Mutating a minibinder against a NurA domain-containing protein

The target was a NurA domain-containing protein from the TACK group of archaea, possibly a single domain of it. All structures and changes in binding described here came from computation, not from experiment.

Target sequence: MARVLRLPPRIKVLEALGSIADGRINVQDNEAEVTSSTGERTYKVIVRDDGRVYSTDNGTIYRGYIGYPIIALLMIKGKLPYDERIANALSGIPWKRLNETYRKYVIVEQIVLKKAEEKGVPRQVIMDFVNIVMKKLQSMKLVFDEDLVKQKTLF

Starting design: SIKEIIKIFQKIKQRVFKILKYIKKRIIKEFGADSEEGKKFEKIVFEVRKIFNRVLIKLRQEANQ

Structure prediction before any mutation:
């Protein structure tokens, strides 16, 4: 079943940048395996040039928005903007612990932005960059398609 | 072209990570999956992956200019 994915919470752009800086994205052409921040899960991600995508992260599967693993793969493939200084400032963040402790994206976002400022990147620079990524995501109109994973079972 | 260079780079990445996977299997067999040796090697793999992703992103940025 194909369905149009909603725009993610803005914090998922931050999480995607951090996942790249943490070395958690193992890319193979149009696919990736993404290790979660705790190492306890591996997400399978597929993107196609026609805008069809697949990912096993909870946001994409259960919440119907563009999950951070999709965002990260699109950045590596050059389909979304990427800024290395911002990404490095977002490395090493314990995403699962923060989200479970505070349970509100707005609160976790402020904590993460403060950590990035401590590494020398002003929060306004980061949020301006996030806005650019969000605008690009909106124009892409990405569609979730479960059939993409079935095509991988053959050589 | 830059696109051809990107394809070659991805093939090299595949071979490197196949070798790293083999080495990891040997470390797990010798020391165990949760050993200090296994954890240290996984950190090295993450550092190698960061380098490959960094180069790939830069190559694609140049292809788009």
């Amino acid at each position: 079943m194909a369905r149009v994915l909603r725009l993610p919470p803005r914090i998922k752009v931050l999480e995607a940048l951090g996942s790249i800086a943490d070395g958690r994205i193992n890319v193979q052409d149009n696919e990736a395996e993404v290790t979660s921040s705790t190492g306890e899960r591996t997400y399978k991600v597929i993107v196609r040039d026609d805008g069809r995508v697949y990912s096993t992260d909870n946001g994409t599967i259960y919440r119907g928005y563009i999950g951070y693993p999709i965002i990260a793969l699109l950045m590596i493939k050059g389909k979304l903007p990427y800024d290395e200084r911002i990404a490095n400032a977002l490395s090493g963040i314990p995403w699962k612990r923060l989200n479970e402790t505070y349970r509100k994206y707005v609160i976790v976002e402020q904590i993460v932005l403060k950590k990035a400022e401590e590494k020398g990147v002003p929060r306004q620079v980061i949020m301006d960059f996030v806005n650019i990524v969000m605008k690009k995501l909106q124009s892409m109109k990405l569609v979730f398609d479960e059939d993409l994973v079935k095509q991988k079972t053959l050589f | 072209s830059i696109k051809e260079i990107i394809k070659i780079f991805q093939k090299i990445k595949q071979r490197v990570f196949k070798i790293l996977k083999y080495i990891k299997k040997r470390i797990i067999k010798e020391f165990g999956a949760d050993s200090e040796e296994g954890k240290k090697f996984e950190k090295i793999v993450f550092e190698v992956r960061k380098i490959f992703n960094r180069v790939l992103i830069k190559l694609r940025q140049e292809a788009n200019q």

The 65-residue binder rested mainly on its second helix. There, R49 and N53 hydrogen-bonded to the target's backbone at G23 and I25, and K50 lay against target A21, D22 and G23. Binder N53, L56 and I57 gathered around target I76, with I57 also reaching target Y82. Binder R54 formed a salt bridge with target E84, and R60 sat beside target K77. From the first helix, K13 bonded to target N26 and V27, and Q14 to target Q28. This design was the first lead, and each mutant was made from, and compared with, the current lead.

1. N53L+N64Y ranked worse. Binder N53 had donated or accepted a hydrogen bond at the backbone of target I25, which a leucine side chain cannot do, while N64 had only grazed target G78. The mutant could not be placed reliably on the target, so neither mutation could be singled out.

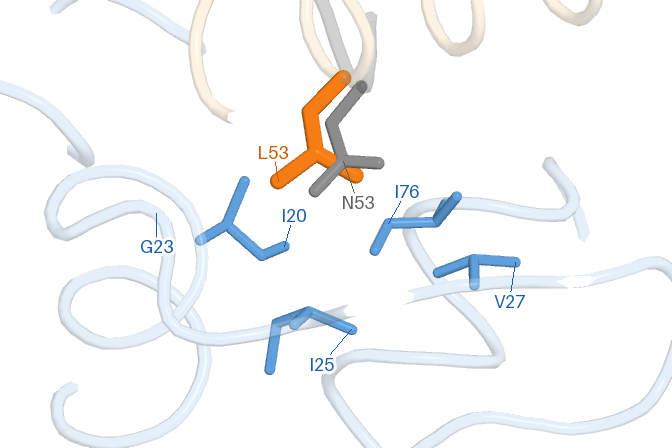
N53L near target I25, V27 and I76, with the old side chain in gray, the new one in orange and target residues in blue. These views use one predicted model apiece and draw its polar contacts as dashes; the text goes by what most predictions agree on, which may be fewer bonds.

2. R49N+N53I left predicted binding about the same. Binder N49 kept the backbone bond to target G23 and added one to I25, though it lost the arginine's packing. Binder I53 gave up its own bond to I25 and nestled against target V27 and I76. Position 49 may have taken over the polar role, making a hydrophobic residue acceptable at 53. The starting design remained the lead.

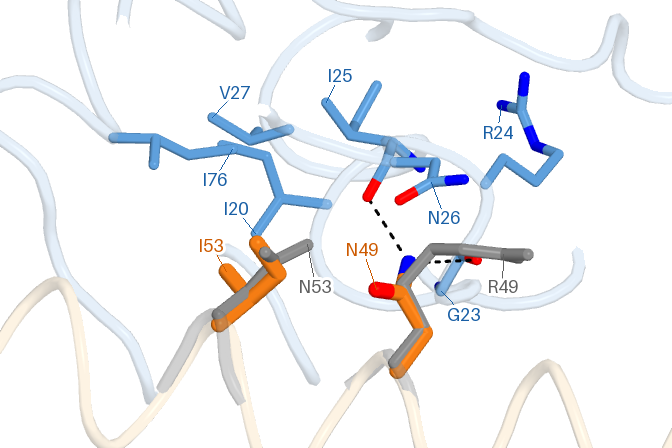
R49N and N53I with target G23, I25, N26, V27 and I76.

3. N53K+R54L was predicted to diminish binding sharply, and its placement was uncertain. Lysine would bring a charge beside the hydrophobic target I76, and leucine could not continue the salt bridge to target E84. Either might have contributed.

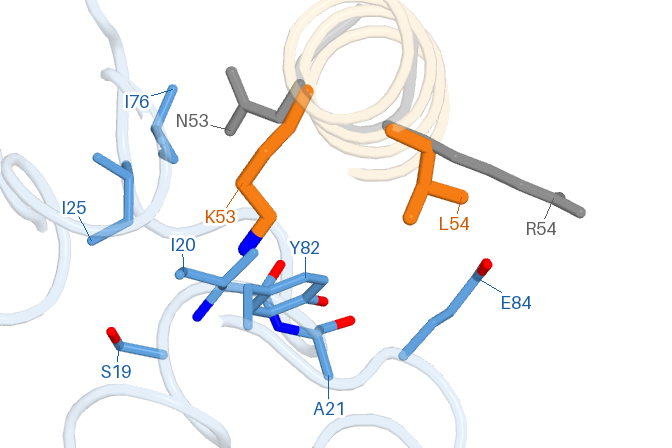
N53K and R54L, overlaid on the earlier design's pose, with target I25, I76 and E84.

4. Q14L made no appreciable difference to the ranking and was not kept. The leucine still leaned on target Q28 but could not hydrogen-bond to it. This isolated mutation suggested that the bond added little, as is common when water can supply an equally good partner.

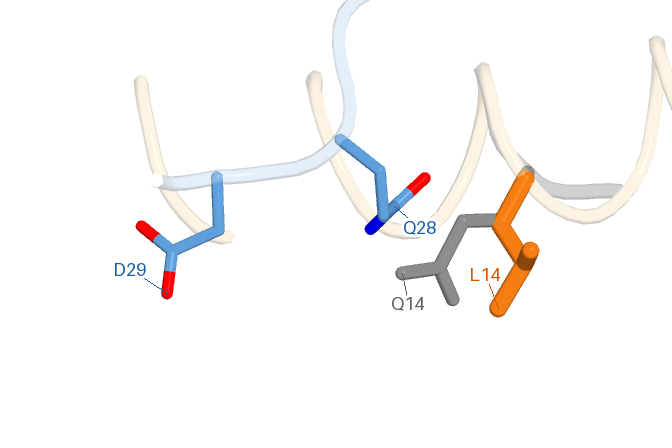
Q14L beside target Q28 and D29.

5. K50Q+I57Y ranked far worse. Binder K50 had covered target A21 through G23, and I57 had fitted against target I76 and Y82. A tyrosine may have been too bulky for that spot, but with two mutations and no dependable model of the complex, this remained a guess.

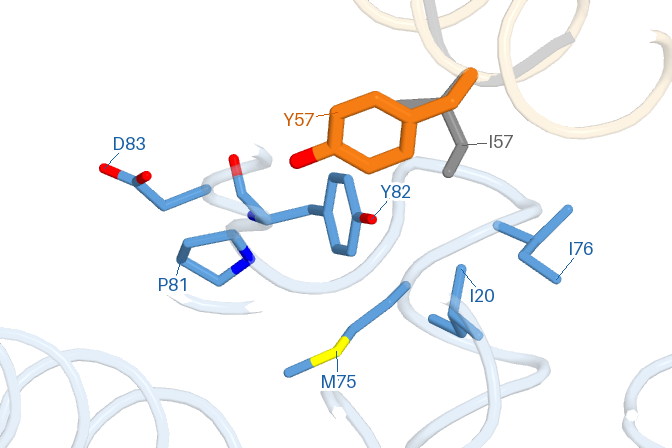
I57Y, overlaid on the earlier design's pose, among target I20, M75, I76 and Y82.

6. With F46Y+R54K, the ranking hardly moved, and the lead stood. Binder K54 preserved both the packing and the salt bridge with target E84, as one positive side chain often can for another. Binder Y46, like the phenylalanine, only skimmed target D22 and G23, and also brushed T35.

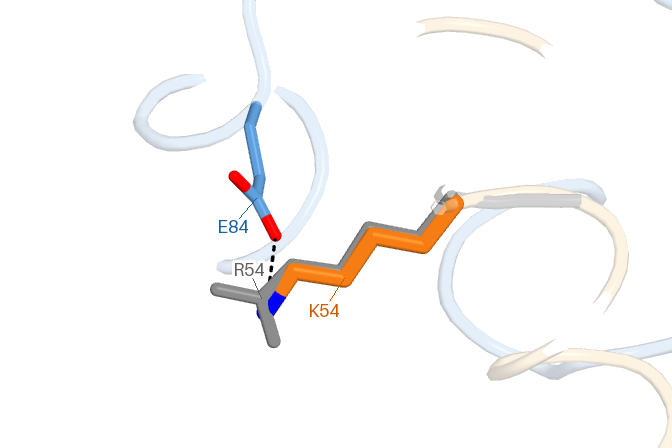
R54K next to target E84.

7. R54M+L56G was predicted to bind worse. Methionine removed the charge facing target E84, and glycine removed the side chain that had rested on target I76. Glycine also tends to destabilize helices. No trustworthy binding arrangement emerged to separate these possibilities.

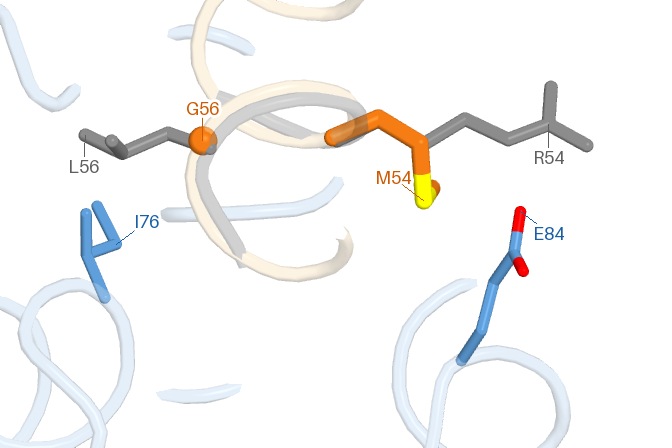
R54M and L56G with target I76 and E84.

8. K58E+N64L also ranked worse. Both original residues were peripheral, with binder K58 just reaching target E84 and N64 just reaching target G78. A glutamate near E84 could be repelled, but the mutant's position was too uncertain to check this.

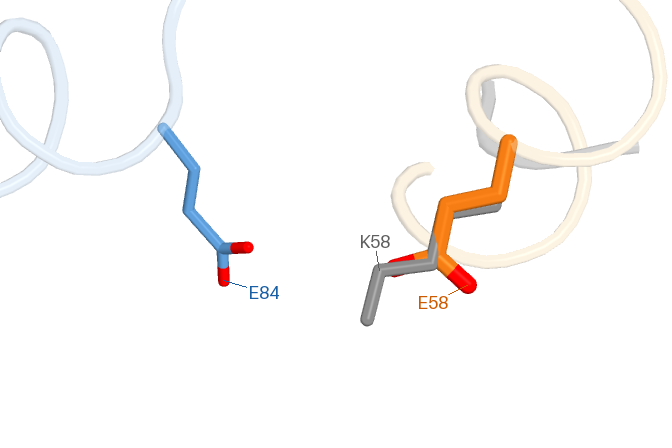
K58E near target E84.

9. F46S+N53M was predicted to diminish binding, again without a reliable model. Serine removed a ring that had made little contact, while methionine could not maintain the side-chain bond to the backbone of target I25. Unlike mutant 2, this one had no new residue at binder position 49 that might compensate.

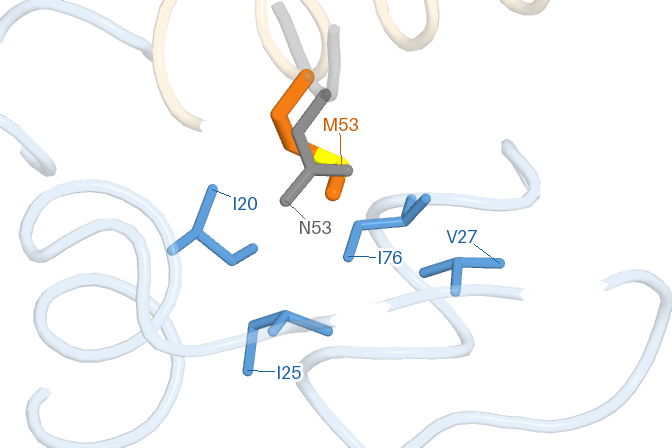
N53M among target I20, I25, V27 and I76.

10. R60Y was predicted to boost binding greatly. Binder R60 had bonded to the backbone of target I76, but held its positive charge close to that of target K77. The neutral tyrosine packed against K77 and hydrogen-bonded to it, so relief of repulsion was a likely reason for the gain. Nearby, binder L56 reached target V27 and N64 bonded to the backbone of target G78, while N53 lost its packing on target I76. This mutant became the current lead.

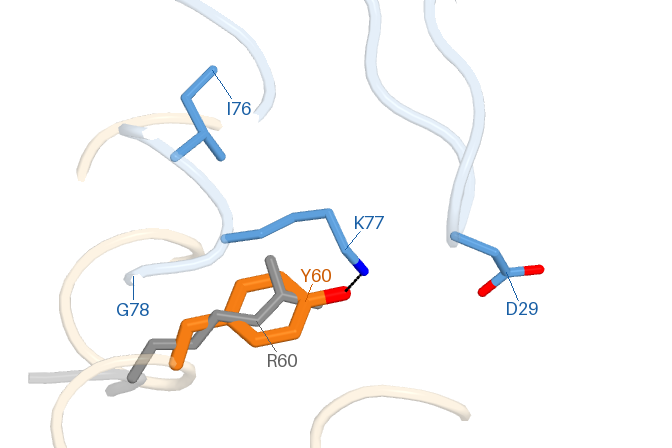
R60Y with target D29, I76, K77 and G78.

11. L56I+Y60G ranked far worse. Binder I56 lost target V27 and scarcely reached I76, and G60 had no side chain to lay against target K77. Binder N64 swapped its bond to target G78 for packing, and new bonds from Q61 to the backbone of target M75 and L80 did not make up the loss. Glycine also avoids charge repulsion, so the tyrosine's own contacts probably mattered, though L56I may have shared the blame.

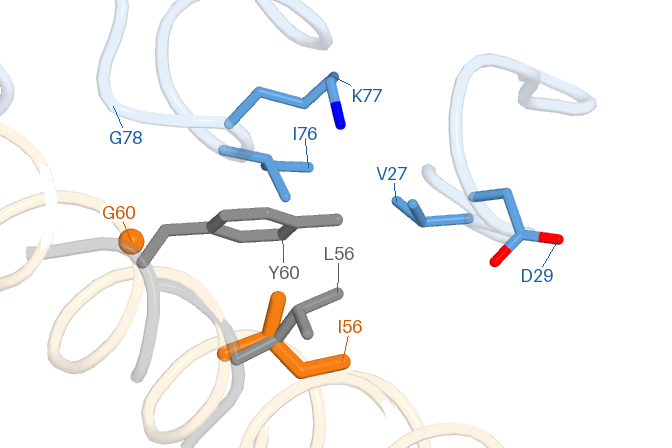
L56I and Y60G with target V27, I76, K77 and G78.

12. Predicted binding fell with K50N+N64Y. Binder N50 exchanged the lysine's packing along target A21 through G23 for backbone bonds to I20 and A21. Binder Y64 left the backbone of target G78 to bond with and rest on K79. New hydrogen bonds were thus no guarantee of improvement, perhaps because the contacts they displaced were worth more.

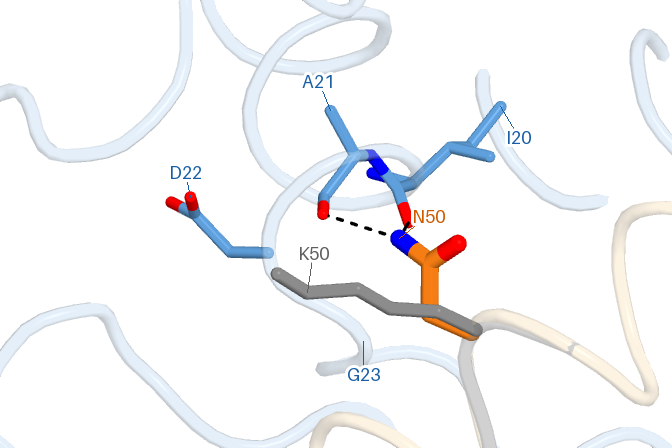
K50N beside target I20, A21, D22 and G23.

13. R49Q+Q61R ranked better and was carried forward. Binder Q49 retained the backbone bond to target G23 and the packing on I25 and N26, and now packed on G23 too. Binder F46 settled against target T35. Neither glutamine nor arginine at 61 had a consistent target contact in this comparison. The shorter, neutral Q49 may have fitted more snugly, but the pair did not reveal which mutation helped.

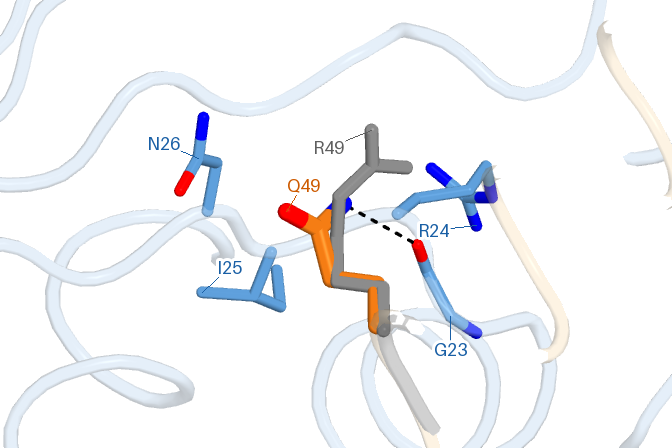
R49Q along target G23, R24, I25 and N26.

14. R54H+I57M ranked level with the current lead, which was retained. The flexible, hydrophobic M57 covered target I76 and Y82 as the isoleucine had. Binder H54 lost the salt bridge and made only glancing contact with target E84, suggesting that this bridge was dispensable, at least alongside M57.

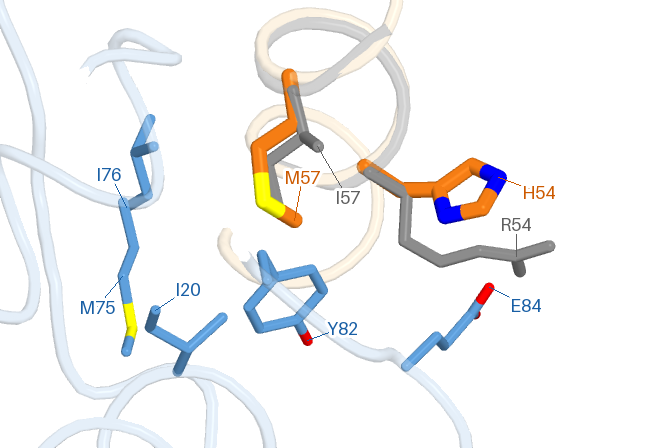
R54H and I57M with target I76, Y82 and E84.

15. E42Y+F46Y had little effect on predicted binding and was set aside. Binder position 42 had no lasting target contact with either residue. Binder Y46 stayed on target G23 but lost T35, so the added hydroxyl brought no evident benefit.

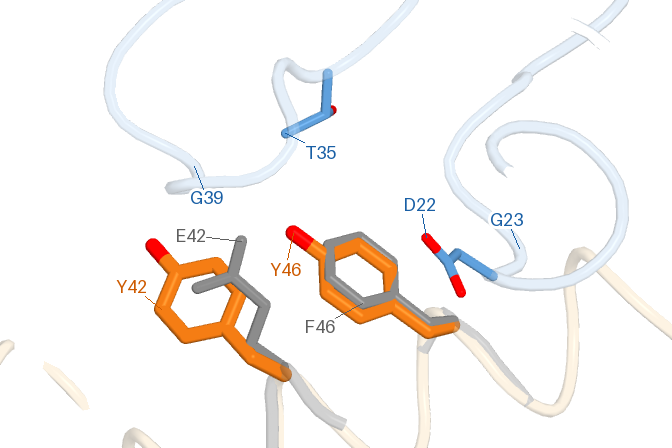
E42Y and F46Y with target D22, G23, T35 and G39.

16. Q10L+K13Q was predicted to bind better and became the current lead. Where binder Q10 had only skirted target V27 through D29, L10 packed on V27 and D29. Binder Q13 kept the backbone bond to V27 but released target N26. Binder Q49 then bonded to N26 and the backbone of I25 instead of G23, while Y60 gained packing on target I76 and F46 left G23. Better hydrophobic cover of V27 and the rearranged bonds were both plausible causes.

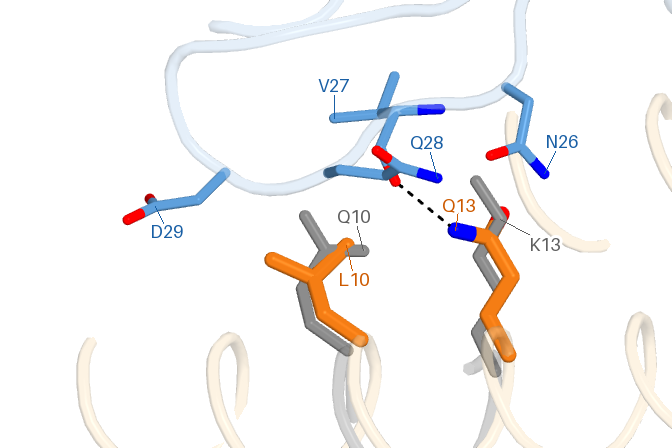
Q10L and K13Q along target N26, V27, Q28 and D29.

17. L10D+I57V ranked worse. Binder D10 traded packing on target V27 and D29 for a bond to the backbone of D29, bringing two acidic residues together. The smaller V57 still touched target I76 and Y82. Binder Q14 and L56 picked up packing on target Q28 and I76, respectively, but Q49 lost its bond to target N26 and R61 lost contact with target G78. Reduced hydrophobic bulk at either mutated site could have explained the decline.

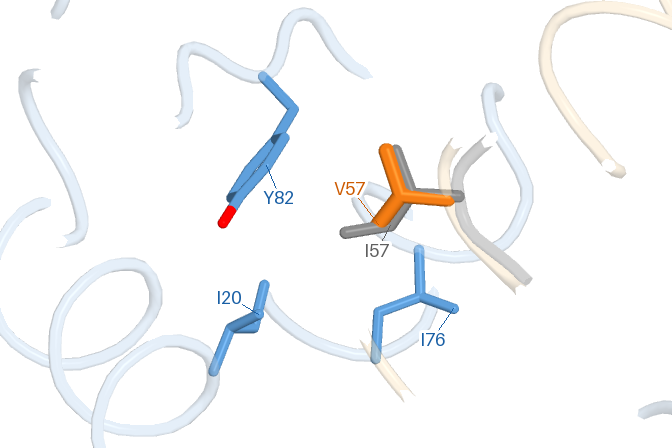
I57V among target I20, I76 and Y82.

The best design overall was mutant 16, carrying Q10L+K13Q+R49Q+R60Y+Q61R. It ranked far better than the start, and its interface was predicted with confidence. In this final model, binder R61 bonded to the backbone of target M75 and L80, N64 bonded to the backbone of target K77 and G78, and Y60 packed on target I76 and K77 without its earlier hydrogen bond.

Final design: SIKEIIKIFLKIQQRVFKILKYIKKRIIKEFGADSEEGKKFEKIVFEVQKIFNRVLIKLYREANQ

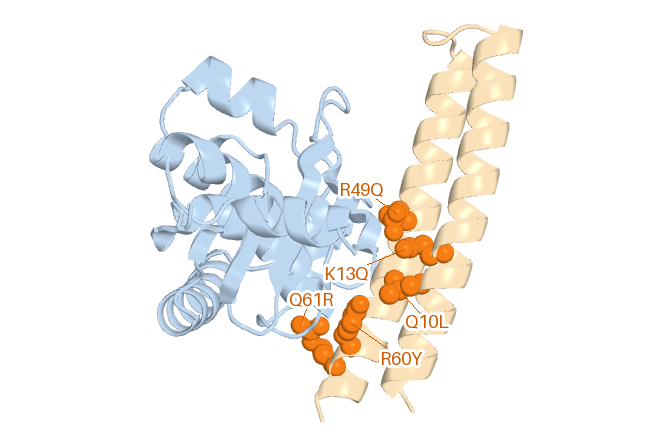
The whole final complex, with the target in pale blue, the binder in pale orange and side chains that differ from the start as orange spheres.

For this target, the predictions favored hydrophobic cover of V27, I76 and Y82, bordered by polar side chains that bond to exposed backbone. The clearest preference was for tyrosine over arginine at binder position 60, facing target K77. Leucines at binder positions 10 and 56 covered target V27, and isoleucine or methionine suited position 57. Neutral amides at binder positions 13, 49 and 53 served the target's I25 to V27 strand, with N64 and R61 engaging the backbone from target M75 to L80. Binder K50 and an aromatic residue at 46 completed the interface, while positions 14, 42 and 54 tolerated some change.

The predictions argued against a positive charge beside target K77 and, more tentatively because the mutations came in pairs, against acidic residues near target D29 or E84, glycine at binder positions 56 or 60, and tyrosine or valine at 57. They also favored keeping binder K50 and N64, and keeping N53 unless a neighbor could take over its bond to the target's backbone.